Antibody replacements against a bacterial plasmid maintenance system killer protein

Target, plasmid maintenance system killer protein (residues unprefixed): MIRSIRHKALRAYWIEGRTRGLNAEWLTRSAVILDALDSAVSPEDMDIPGLRFHRLKREMADRFSVRLTGNWRVTFAWSEQDAIDIDIEDYH

Starting antibody Fv (heavy chain H: and light chain L:, each numbered sequentially): VH: EVQLVQSGAEVKKPGESLKISCKGSGYSFTTRPIGWVRQMPGKGLEWMGYIFPRDDEIRYSEKFKVQVTISADKSISTAYLQWSSLKASDTAMYYCARVQFLEIKMILLIVWGQGTLVTVSS VL: DIVMTQTPLSLSVTPGQPASISCRSSQSLLYPFGINALHWYLQKPGQSPQLLIYEASHRASGVPDRFSGSGSGTDFTLKISRVEAEDVGVYYCMQSLEGLPTFGQGTKVEIK

Backbone model:
């Protein structure tokens, strides 16, 4: 399940449903990604067709990535059965 | 819609056992802890503890650790608060609330049950 | 346990006037990244508690703009810019720094 979110707008969306501060193009995709993260018990549960799930490299090897839209991705770490430190990052 | 529905009011005598319930609906029950809050007549709110149904992790407030038993039945999406031997001082309103995590340890209580009034008198 | 102290414990307010409630913790509630583990609840007469403010300053969904929270570390304030009749009830601060919350004693707000 989701334990913590670093991205301020995504955190406000998750906690209270506030959409202000999120890119309108992201809303549907963010909802799907967050629901999947919340249902997951391991990072590999995010290996869903179309999400482009993968582990990040080197110094970020404890983090994972799924595609949000365009050049943006949702990144996260994992602790036991929980997704932690969820963020939105530019893929450039 | 996420809802927590508690069992009805109870009138009991000292020394009797009691088990009150909190049924969750509108979400996957195992994905969030259910916490319990006591409110004695005319008094403030007191955190009692929670159960995380996913792994049966139970965390009690030190004050309530030996006074009550918190449990859950995942098959019917229900959490319980239980006394083996009630005392007059157990007279209170008892709320359940769904725990929302904000950080690894930080919790927030957004969805509350309607409360269960427990009256213990001779 | 982290002790939460509210002042005042009771407040009588003329409708349309401001109200201010203080909450002090026995230790800092400051989390990494500037997050304060301090939340405010309102319990209206005969009702379950409802969330007003989380993380010291964020209004919960559906909470009117007349409610605002401020503070950091150990000292926090809830303000109501213009008290209305529907604001009557008991206000509680709650800390949740280490997963074992504690509440303040509550502040009863009444209309004068």
């Amino acid at each position: 399940m989701i334990r913590s979110i670093r991205h301020k707008a995504l955190r406000a969306y998750w906690i209270e449903g506030r959409t202000r501060g999120l890119n309108a193009e992201w809303l549907t995709r963010s909802a799907v990604i967050l629901d999947a993260l919340d249902s997951a018990v391991s990072p590999e549960d995010m290996d869903i067709p179309g999400l482009r799930f993968h582990r990040l490299k080197r110094e970020m090897a404890d983090r994972f990535s799924v595609r949000l839209t365009g050049n943006w991705r949702v990144t996260f770490a994992w602790s036991e059965q929980d997704a932690i430190d969820i963020d939105i990052e530019d893929y450039h | 819609e996420v809802q927590l529905v508690q069992s009805g009011a109870e009138v009991k005598k000292p020394g009797e056992s009691l088990k009150i319930s909190c049924k969750g609906s509108g979400y996957s029950f195992t994905t969030r802890p259910i916490g319990w809050v006591r409110q004695m007549p005319g008094k403030g709110l007191e955190w009692m503890g929670y159960i995380f149904p996913r792994d049966d992790e139970i965390r009690y407030s030190e004050k309530f650790k030996v006074q009550v038993t918190i449990s859950a039945d995942k098959s019917i999406s229900t959490a319980y608060l239980q006394w083996s031997s009630l005392k007059a001082s157990d007279t209170a309103m008892y709320y359940c609330a769904r725990v929302q995590f904000l950080e690894i340890k930080m919790i927030l209580l957004i969805v509350w049950g309607q409360g269960t009034l427990v009256t213990v008198s001779s | 346990d982290i002790v939460m102290t509210q002042t005042p414990l009771s407040l009588s307010v003329t409708p349309g006037q401001p109200a201010s409630i203080s909450c002090r913790s026995s230790q800092s509630l400051l989390y990494p990244f500037g997050i304060n583990a301090l939340h405010w609840y309102l319990q209206k007469p005969g009702q379950s508690p409802q969330l007003l403010i989380y993380e010291a300053s964020h209004r919960a969904s559906g909470v009117p703009d007349r409610f605002s929270g401020s503070g950091s570390g150990t000292d926090f304030t809830l303000k109501i810019s213009r008290v209305e009749a529907e604001d009557v009830g008991v206000y509680y601060c709650m800390q949740s720094l280490e997963g074992l919350p504690t509440f303040g004693q509550g502040t009863k707000v009444e209309i004068k």

Every structure and binding effect here is a computed prediction, not a measurement.

In which direction do L:I35W and L:H58D together shift affinity for the target?

Result: Upward; predicted affinity rises. L:Ile35 only grazes Arg11, whereas the broad tryptophan ring rests against it. L:His58 has no lasting partner, but aspartate forms a salt bridge with Lys8. Either gain could outweigh the new proximity of two acids, H:Glu103 and Asp85. This mutant becomes the reference, the design that later mutants build on and are compared with.

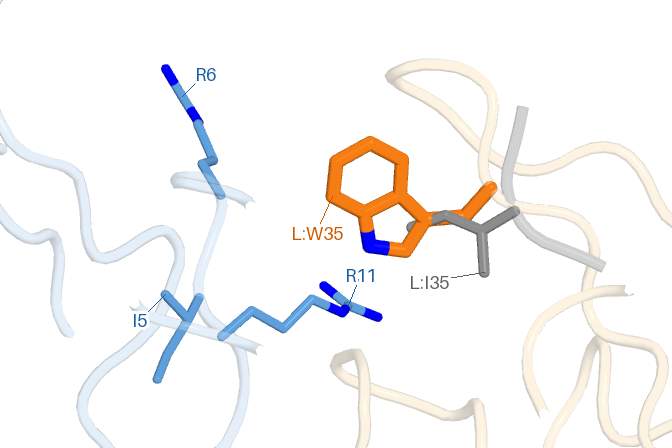
L:I35W beside Ile5, Arg6 and Arg11, with the old side chain gray, the new one orange and target residues blue. Here and below, any dashes link polar atoms that lie close in one sampled model; the text counts only contacts that most of the models share.

Would H:L102R with L:A60R hurt the binder's grip?

Result: Yes, predicted binding weakens greatly. In the reference, H:Leu102 lies against Ile15 and makes a backbone hydrogen bond to Arg11, while L:Ala60 brushes Glu16. The mutant cannot be placed reliably, so its contacts are unknown, though a charge may suit hydrophobic Ile15 poorly. Neither replacement is kept.

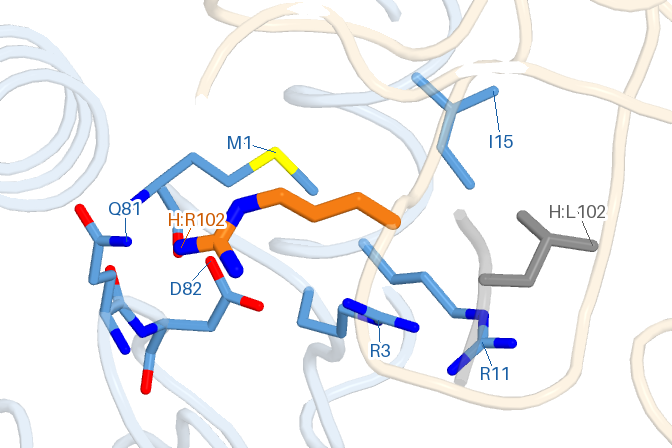
H:L102R overlaid on the reference pose, with Met1, Arg3, Arg11, Ile15, Gln81 and Asp82.

Is binding preserved, improved or reduced following L:F33Y and L:A60R?

Result: Improved, the prediction says. L:Tyr33 touches Arg6 more lightly than phenylalanine does, and L:Arg60 just reaches Arg18 as well as Glu16. The benefit may come from their neighbours: L:Asp58 now pairs with Arg18, and L:Ser61 hydrogen-bonds to Glu16. Both replacements enter the reference. Since L:A60R is tolerated here, suspicion for the previous loss falls on H:L102R.

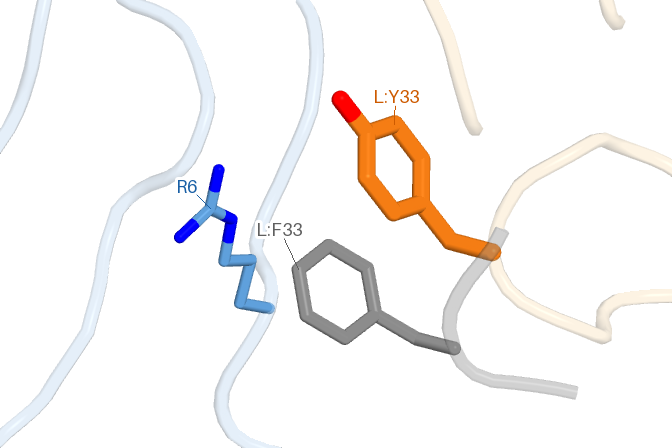
L:F33Y beside Arg6.

What happens when the binder carries H:L102R and L:W35L?

Result: Predicted binding deteriorates sharply. The replacements remove the leucine against Ile15 and the tryptophan against Arg11, and no trustworthy arrangement emerges. H:L102R is again a plausible cause, though it is not tested alone. The reference stands.

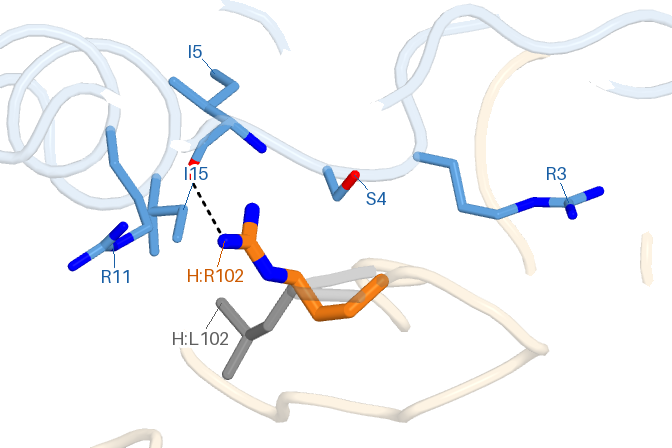
H:L102R with Arg3, Ser4, Ile5, Arg11 and Ile15.

Which way does affinity move with H:Q100P, H:L102R and L:P101A?

Result: Far downward, as modelled. H:Arg102 gives up leucine's contacts with Arg11 and Ile15 for a salt bridge with Asp82, close to the like charge of Arg3. H:Pro100 skims Trp14, as glutamine does, and also Ile15; position L:101 has no steady contact either way.

Elsewhere, H:Thr31 and H:Arg54 replace H:Phe101 against Met1, and H:Arg32 meets Trp14, but H:Glu103 loses its salt bridge with Arg11. That loss and repulsion from Arg3 may outweigh the gains. All three replacements are dropped.

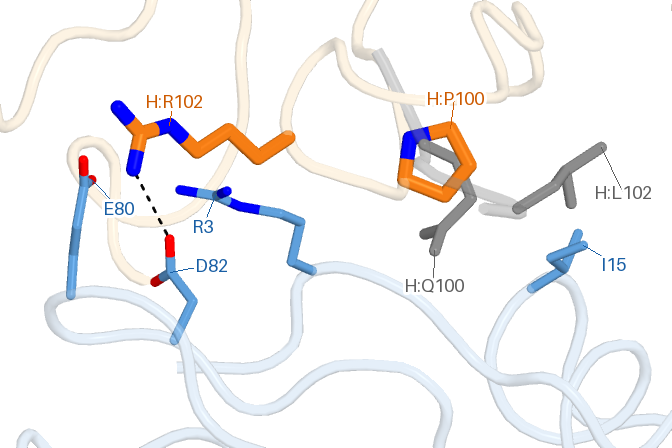
H:L102R and H:Q100P with Arg3, Ile15, Glu80 and Asp82, the reference overlaid on the mutant's pose.

Would H:R54L with L:D58Q loosen the binder's hold?

Result: Yes, binding is expected to weaken severely. H:Arg54, despite lying near Arg3, forms a salt bridge with Asp82, and L:Asp58 forms one with Arg18. The mutant's placement is uncertain, but neutral side chains can supply neither bridge, which may explain the loss. The reference is unchanged.

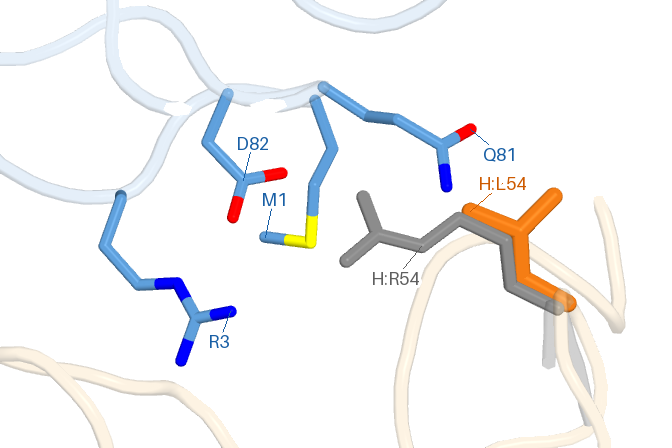
H:R54L overlaid on the reference pose, with Met1, Arg3, Gln81 and Asp82.

Do H:R54K and H:Q100T preserve, improve or reduce binding?

Result: They greatly reduce predicted binding. Lysine keeps the charge that pairs with Asp82 but lacks arginine's reach and forked hydrogen-bonding tip. Threonine replaces a glutamine that only brushes Trp14, yet its branching could alter the loop. Without a dependable structure, either remains suspect, and neither is kept.

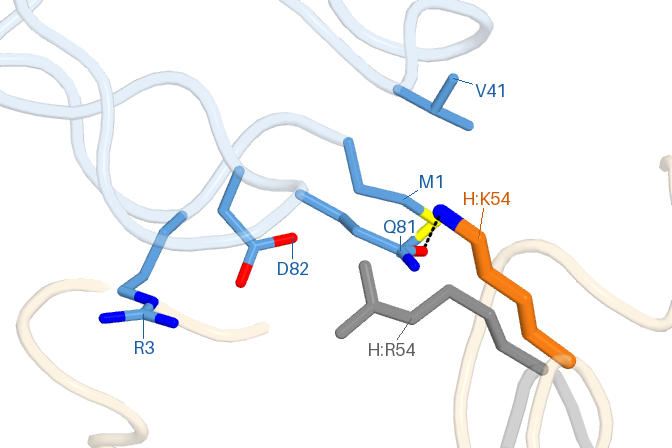
H:R54K with Met1, Arg3, Val41, Gln81 and Asp82.

What becomes of binding with H:F101Y and L:D58S?

Result: It falls steeply in the prediction, leaving the complex poorly defined. H:Phe101 sits against Met1 and Arg3, where an added hydroxyl might not fit, and serine lacks the charge that pairs L:Asp58 with Arg18. These effects cannot be separated. The reference stays.

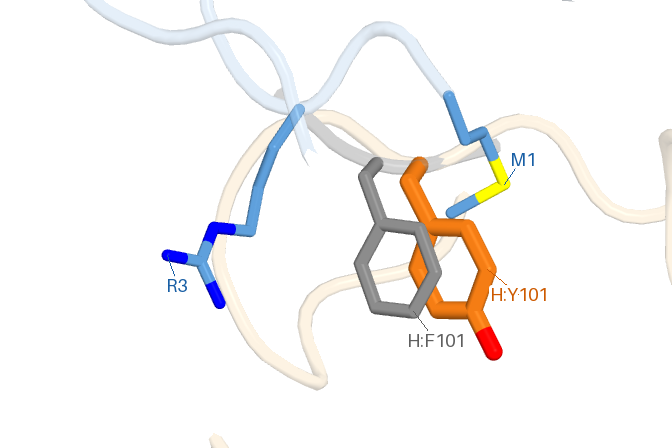
H:F101Y beside Met1 and Arg3.

In which direction do H:I104N and H:I110T shift affinity?

Result: Downward, by a large predicted margin. H:Ile104 leans on Arg3 and makes a backbone hydrogen bond to it, while H:Ile110 covers Ile15. The new contacts cannot be assigned, but turning both side chains polar plausibly sacrifices hydrophobic packing. Both isoleucines remain.

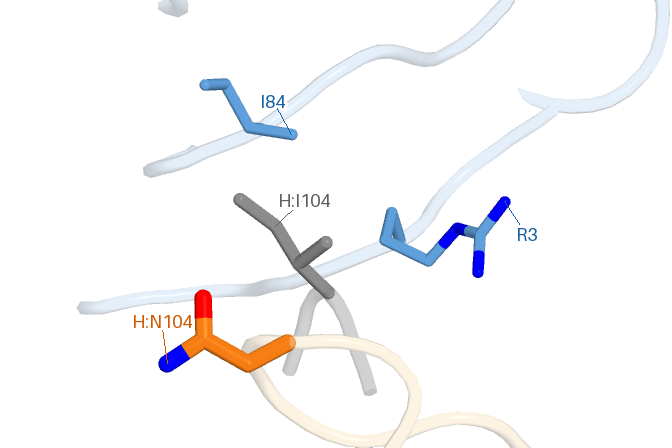
H:I104N overlaid on the reference pose, with Arg3 and Ile84.

Would H:Q100P, L:P32K and L:W35L together hurt the grip?

Result: No, they are predicted to improve it. L:Pro32 has no stable partner, whereas L:Lys32 forms a salt bridge with Asp85, a plausible source of the gain. L:Leu35 preserves the packing against Arg11, and H:Pro100 adds a light touch on Ile15 to that on Trp14.

Nearby, H:Thr31 and H:Arg54 settle against Met1, H:Phe101 moves from Met1 and Arg3 to Ile2, and H:Leu102 loses its backbone bond to Arg11. All three replacements join the reference. Two appeared in unsuccessful mutants, so a poor combination need not condemn each member.

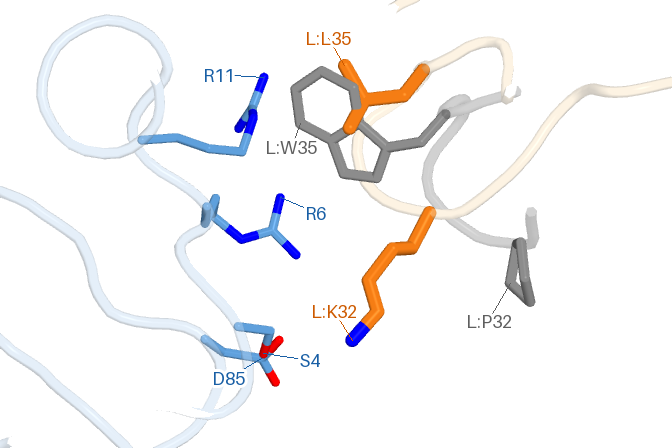
L:W35L and L:P32K with Ser4, Arg6, Arg11 and Asp85.

Is binding preserved, improved or reduced following L:D58W and L:R60Y?

Result: Greatly reduced, as computed. Bulky aromatic rings replace the aspartate paired with Arg18 and the arginine skimming Glu16 and Arg18. No convincing complex emerges, but the loss fits the other mutants that remove L:Asp58. Both replacements are discarded.

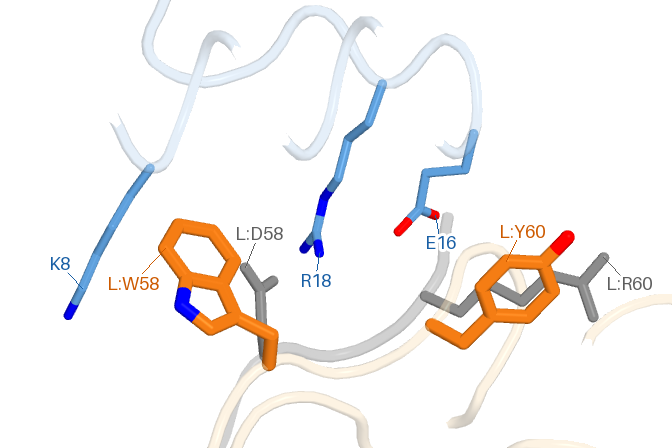
L:D58W and L:R60Y with Lys8, Glu16 and Arg18.

What happens when the binder carries H:I110A and L:R60A?

Result: Modelled binding deteriorates badly. H:Ala110 appears too short to maintain isoleucine's packing against Ile15. L:Ala60 still grazes Glu16 but no longer Arg18, and L:Asp58 switches its salt bridge from Arg18 to Lys8. Either the lost packing or the changed pairing could matter. The reference holds.

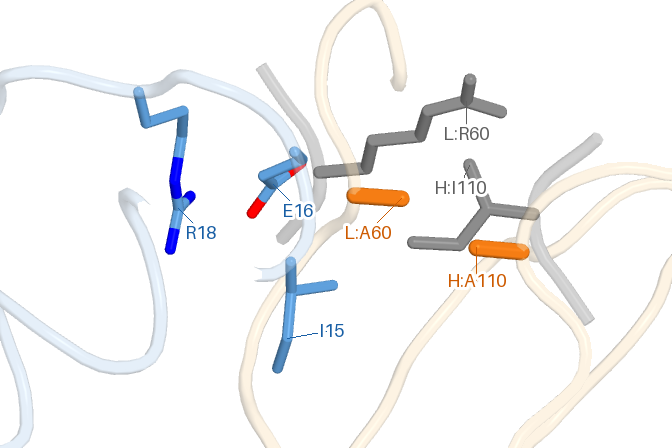
H:I110A and L:R60A with Ile15, Glu16 and Arg18.

Which way do H:I110L and L:R60K move affinity?

Result: Upward; affinity is expected to rise. Leucine keeps the hydrophobic contact with Ile15, and lysine keeps the positive charge and glancing contacts with Glu16 and Arg18. Elsewhere, L:Lys32 gains a hydrogen bond to Ser4, but contacts at the replaced positions do not explain the improvement. This mutant becomes the reference.

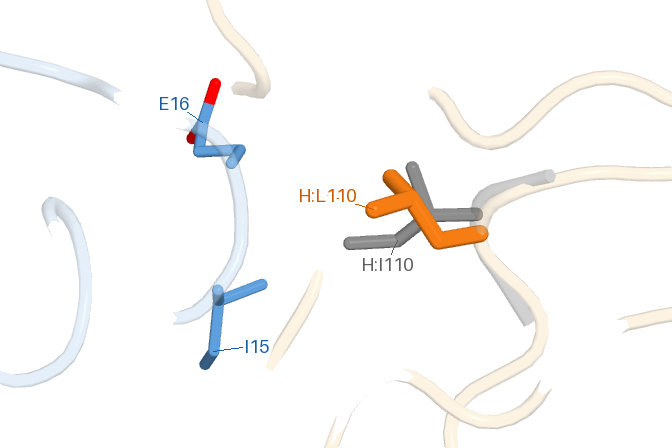
H:I110L beside Ile15 and Glu16.

Would L:K32R with L:Y54K weaken the binder's hold?

Result: Yes, by a wide predicted margin. L:Arg32 retains lysine's bonds to Ser4 and Asp85. L:Tyr54 lies across Ile15 and Glu16 and hydrogen-bonds to Glu16 and Arg18. Lysine there still touches Ile15 and gains a salt bridge with Glu16, but brings a positive charge near Arg18. Repulsion and the missing ring may cost more than the bridge returns. Neither replacement is kept.

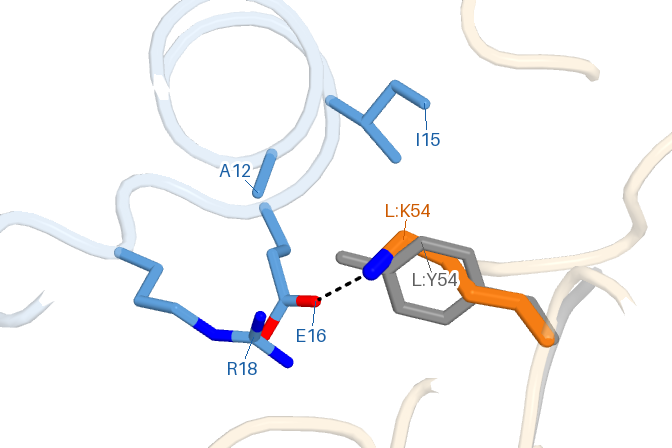
L:Y54K with Ala12, Ile15, Glu16 and Arg18.

Is binding preserved, improved or reduced following H:R54L and H:L102N?

Result: Sharply reduced, in the prediction. H:Leu54 still meets Met1 but cannot form arginine's salt bridge with Asp82. H:Asn102 trades leucine's packing against Arg3 for a hydrogen bond to Asp82, and the bond between the backbones of H:Glu103 and Arg3 disappears. The new bond apparently cannot repay these losses. The reference stands.

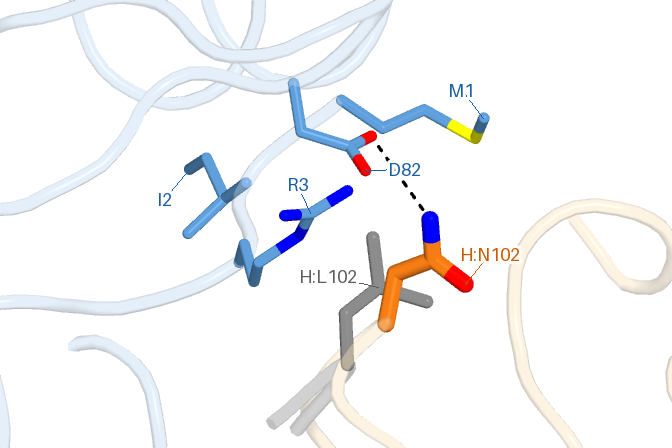
H:L102N with Met1, Ile2, Arg3 and Asp82.

The best design overall carries H:Q100P, H:I110L, L:P32K, L:F33Y, L:I35L, L:H58D and L:A60K. It is predicted to bind far better than the start, with moderate confidence in the modelled interface.

Its sequence: VH: EVQLVQSGAEVKKPGESLKISCKGSGYSFTTRPIGWVRQMPGKGLEWMGYIFPRDDEIRYSEKFKVQVTISADKSISTAYLQWSSLKASDTAMYYCARVPFLEIKMILLLVWGQGTLVTVSS VL: DIVMTQTPLSLSVTPGQPASISCRSSQSLLYKYGLNALHWYLQKPGQSPQLLIYEASDRKSGVPDRFSGSGSGTDFTLKISRVEAEDVGVYYCMQSLEGLPTFGQGTKVEIK

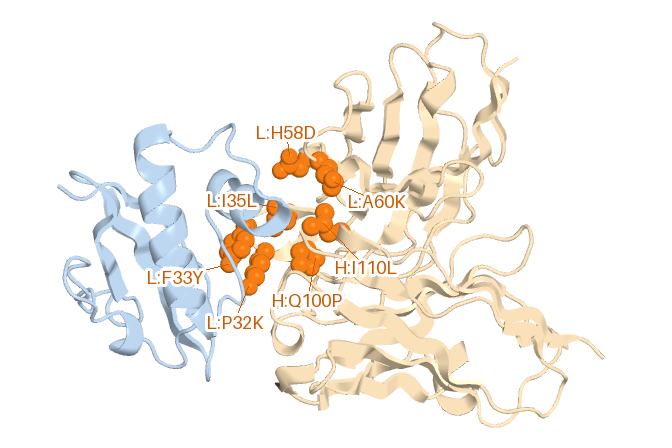
The whole final complex, target pale blue and binder pale orange, with side chains that differ from the start as orange spheres.

The predictions favor hydrophobic cover for Ile15 on the target's helix, supplied by H:Pro100, H:Leu108, H:Leu110 and the ring of L:Tyr54. Along the target's N-terminus, they favor H:Phe101 against Ile2 and Arg3, H:Leu102 against Arg3, and a backbone bond from H:Glu103 to Arg3. L:Tyr33 finishes against Ile5 and Arg6, hydrogen-bonded to Ser4 and Asp85.

Around this packing, they favor complementary charges: H:Arg54 with Asp82, L:Lys32 with Asp85 and L:Asp58 with Arg18. The pairs of H:Arg32 with Asp38 and L:Glu55 with Arg11 are also present, though never varied. Leucine or tryptophan at L:35 can lie against Arg11, and lysine or arginine suits L:60.

Because replacements always come in groups, the warnings are inferences. The predictions argue against losing H:Arg54 or L:Asp58, putting arginine or asparagine at H:102, making H:110 small or polar, and placing a positive charge at L:54 beside Arg18.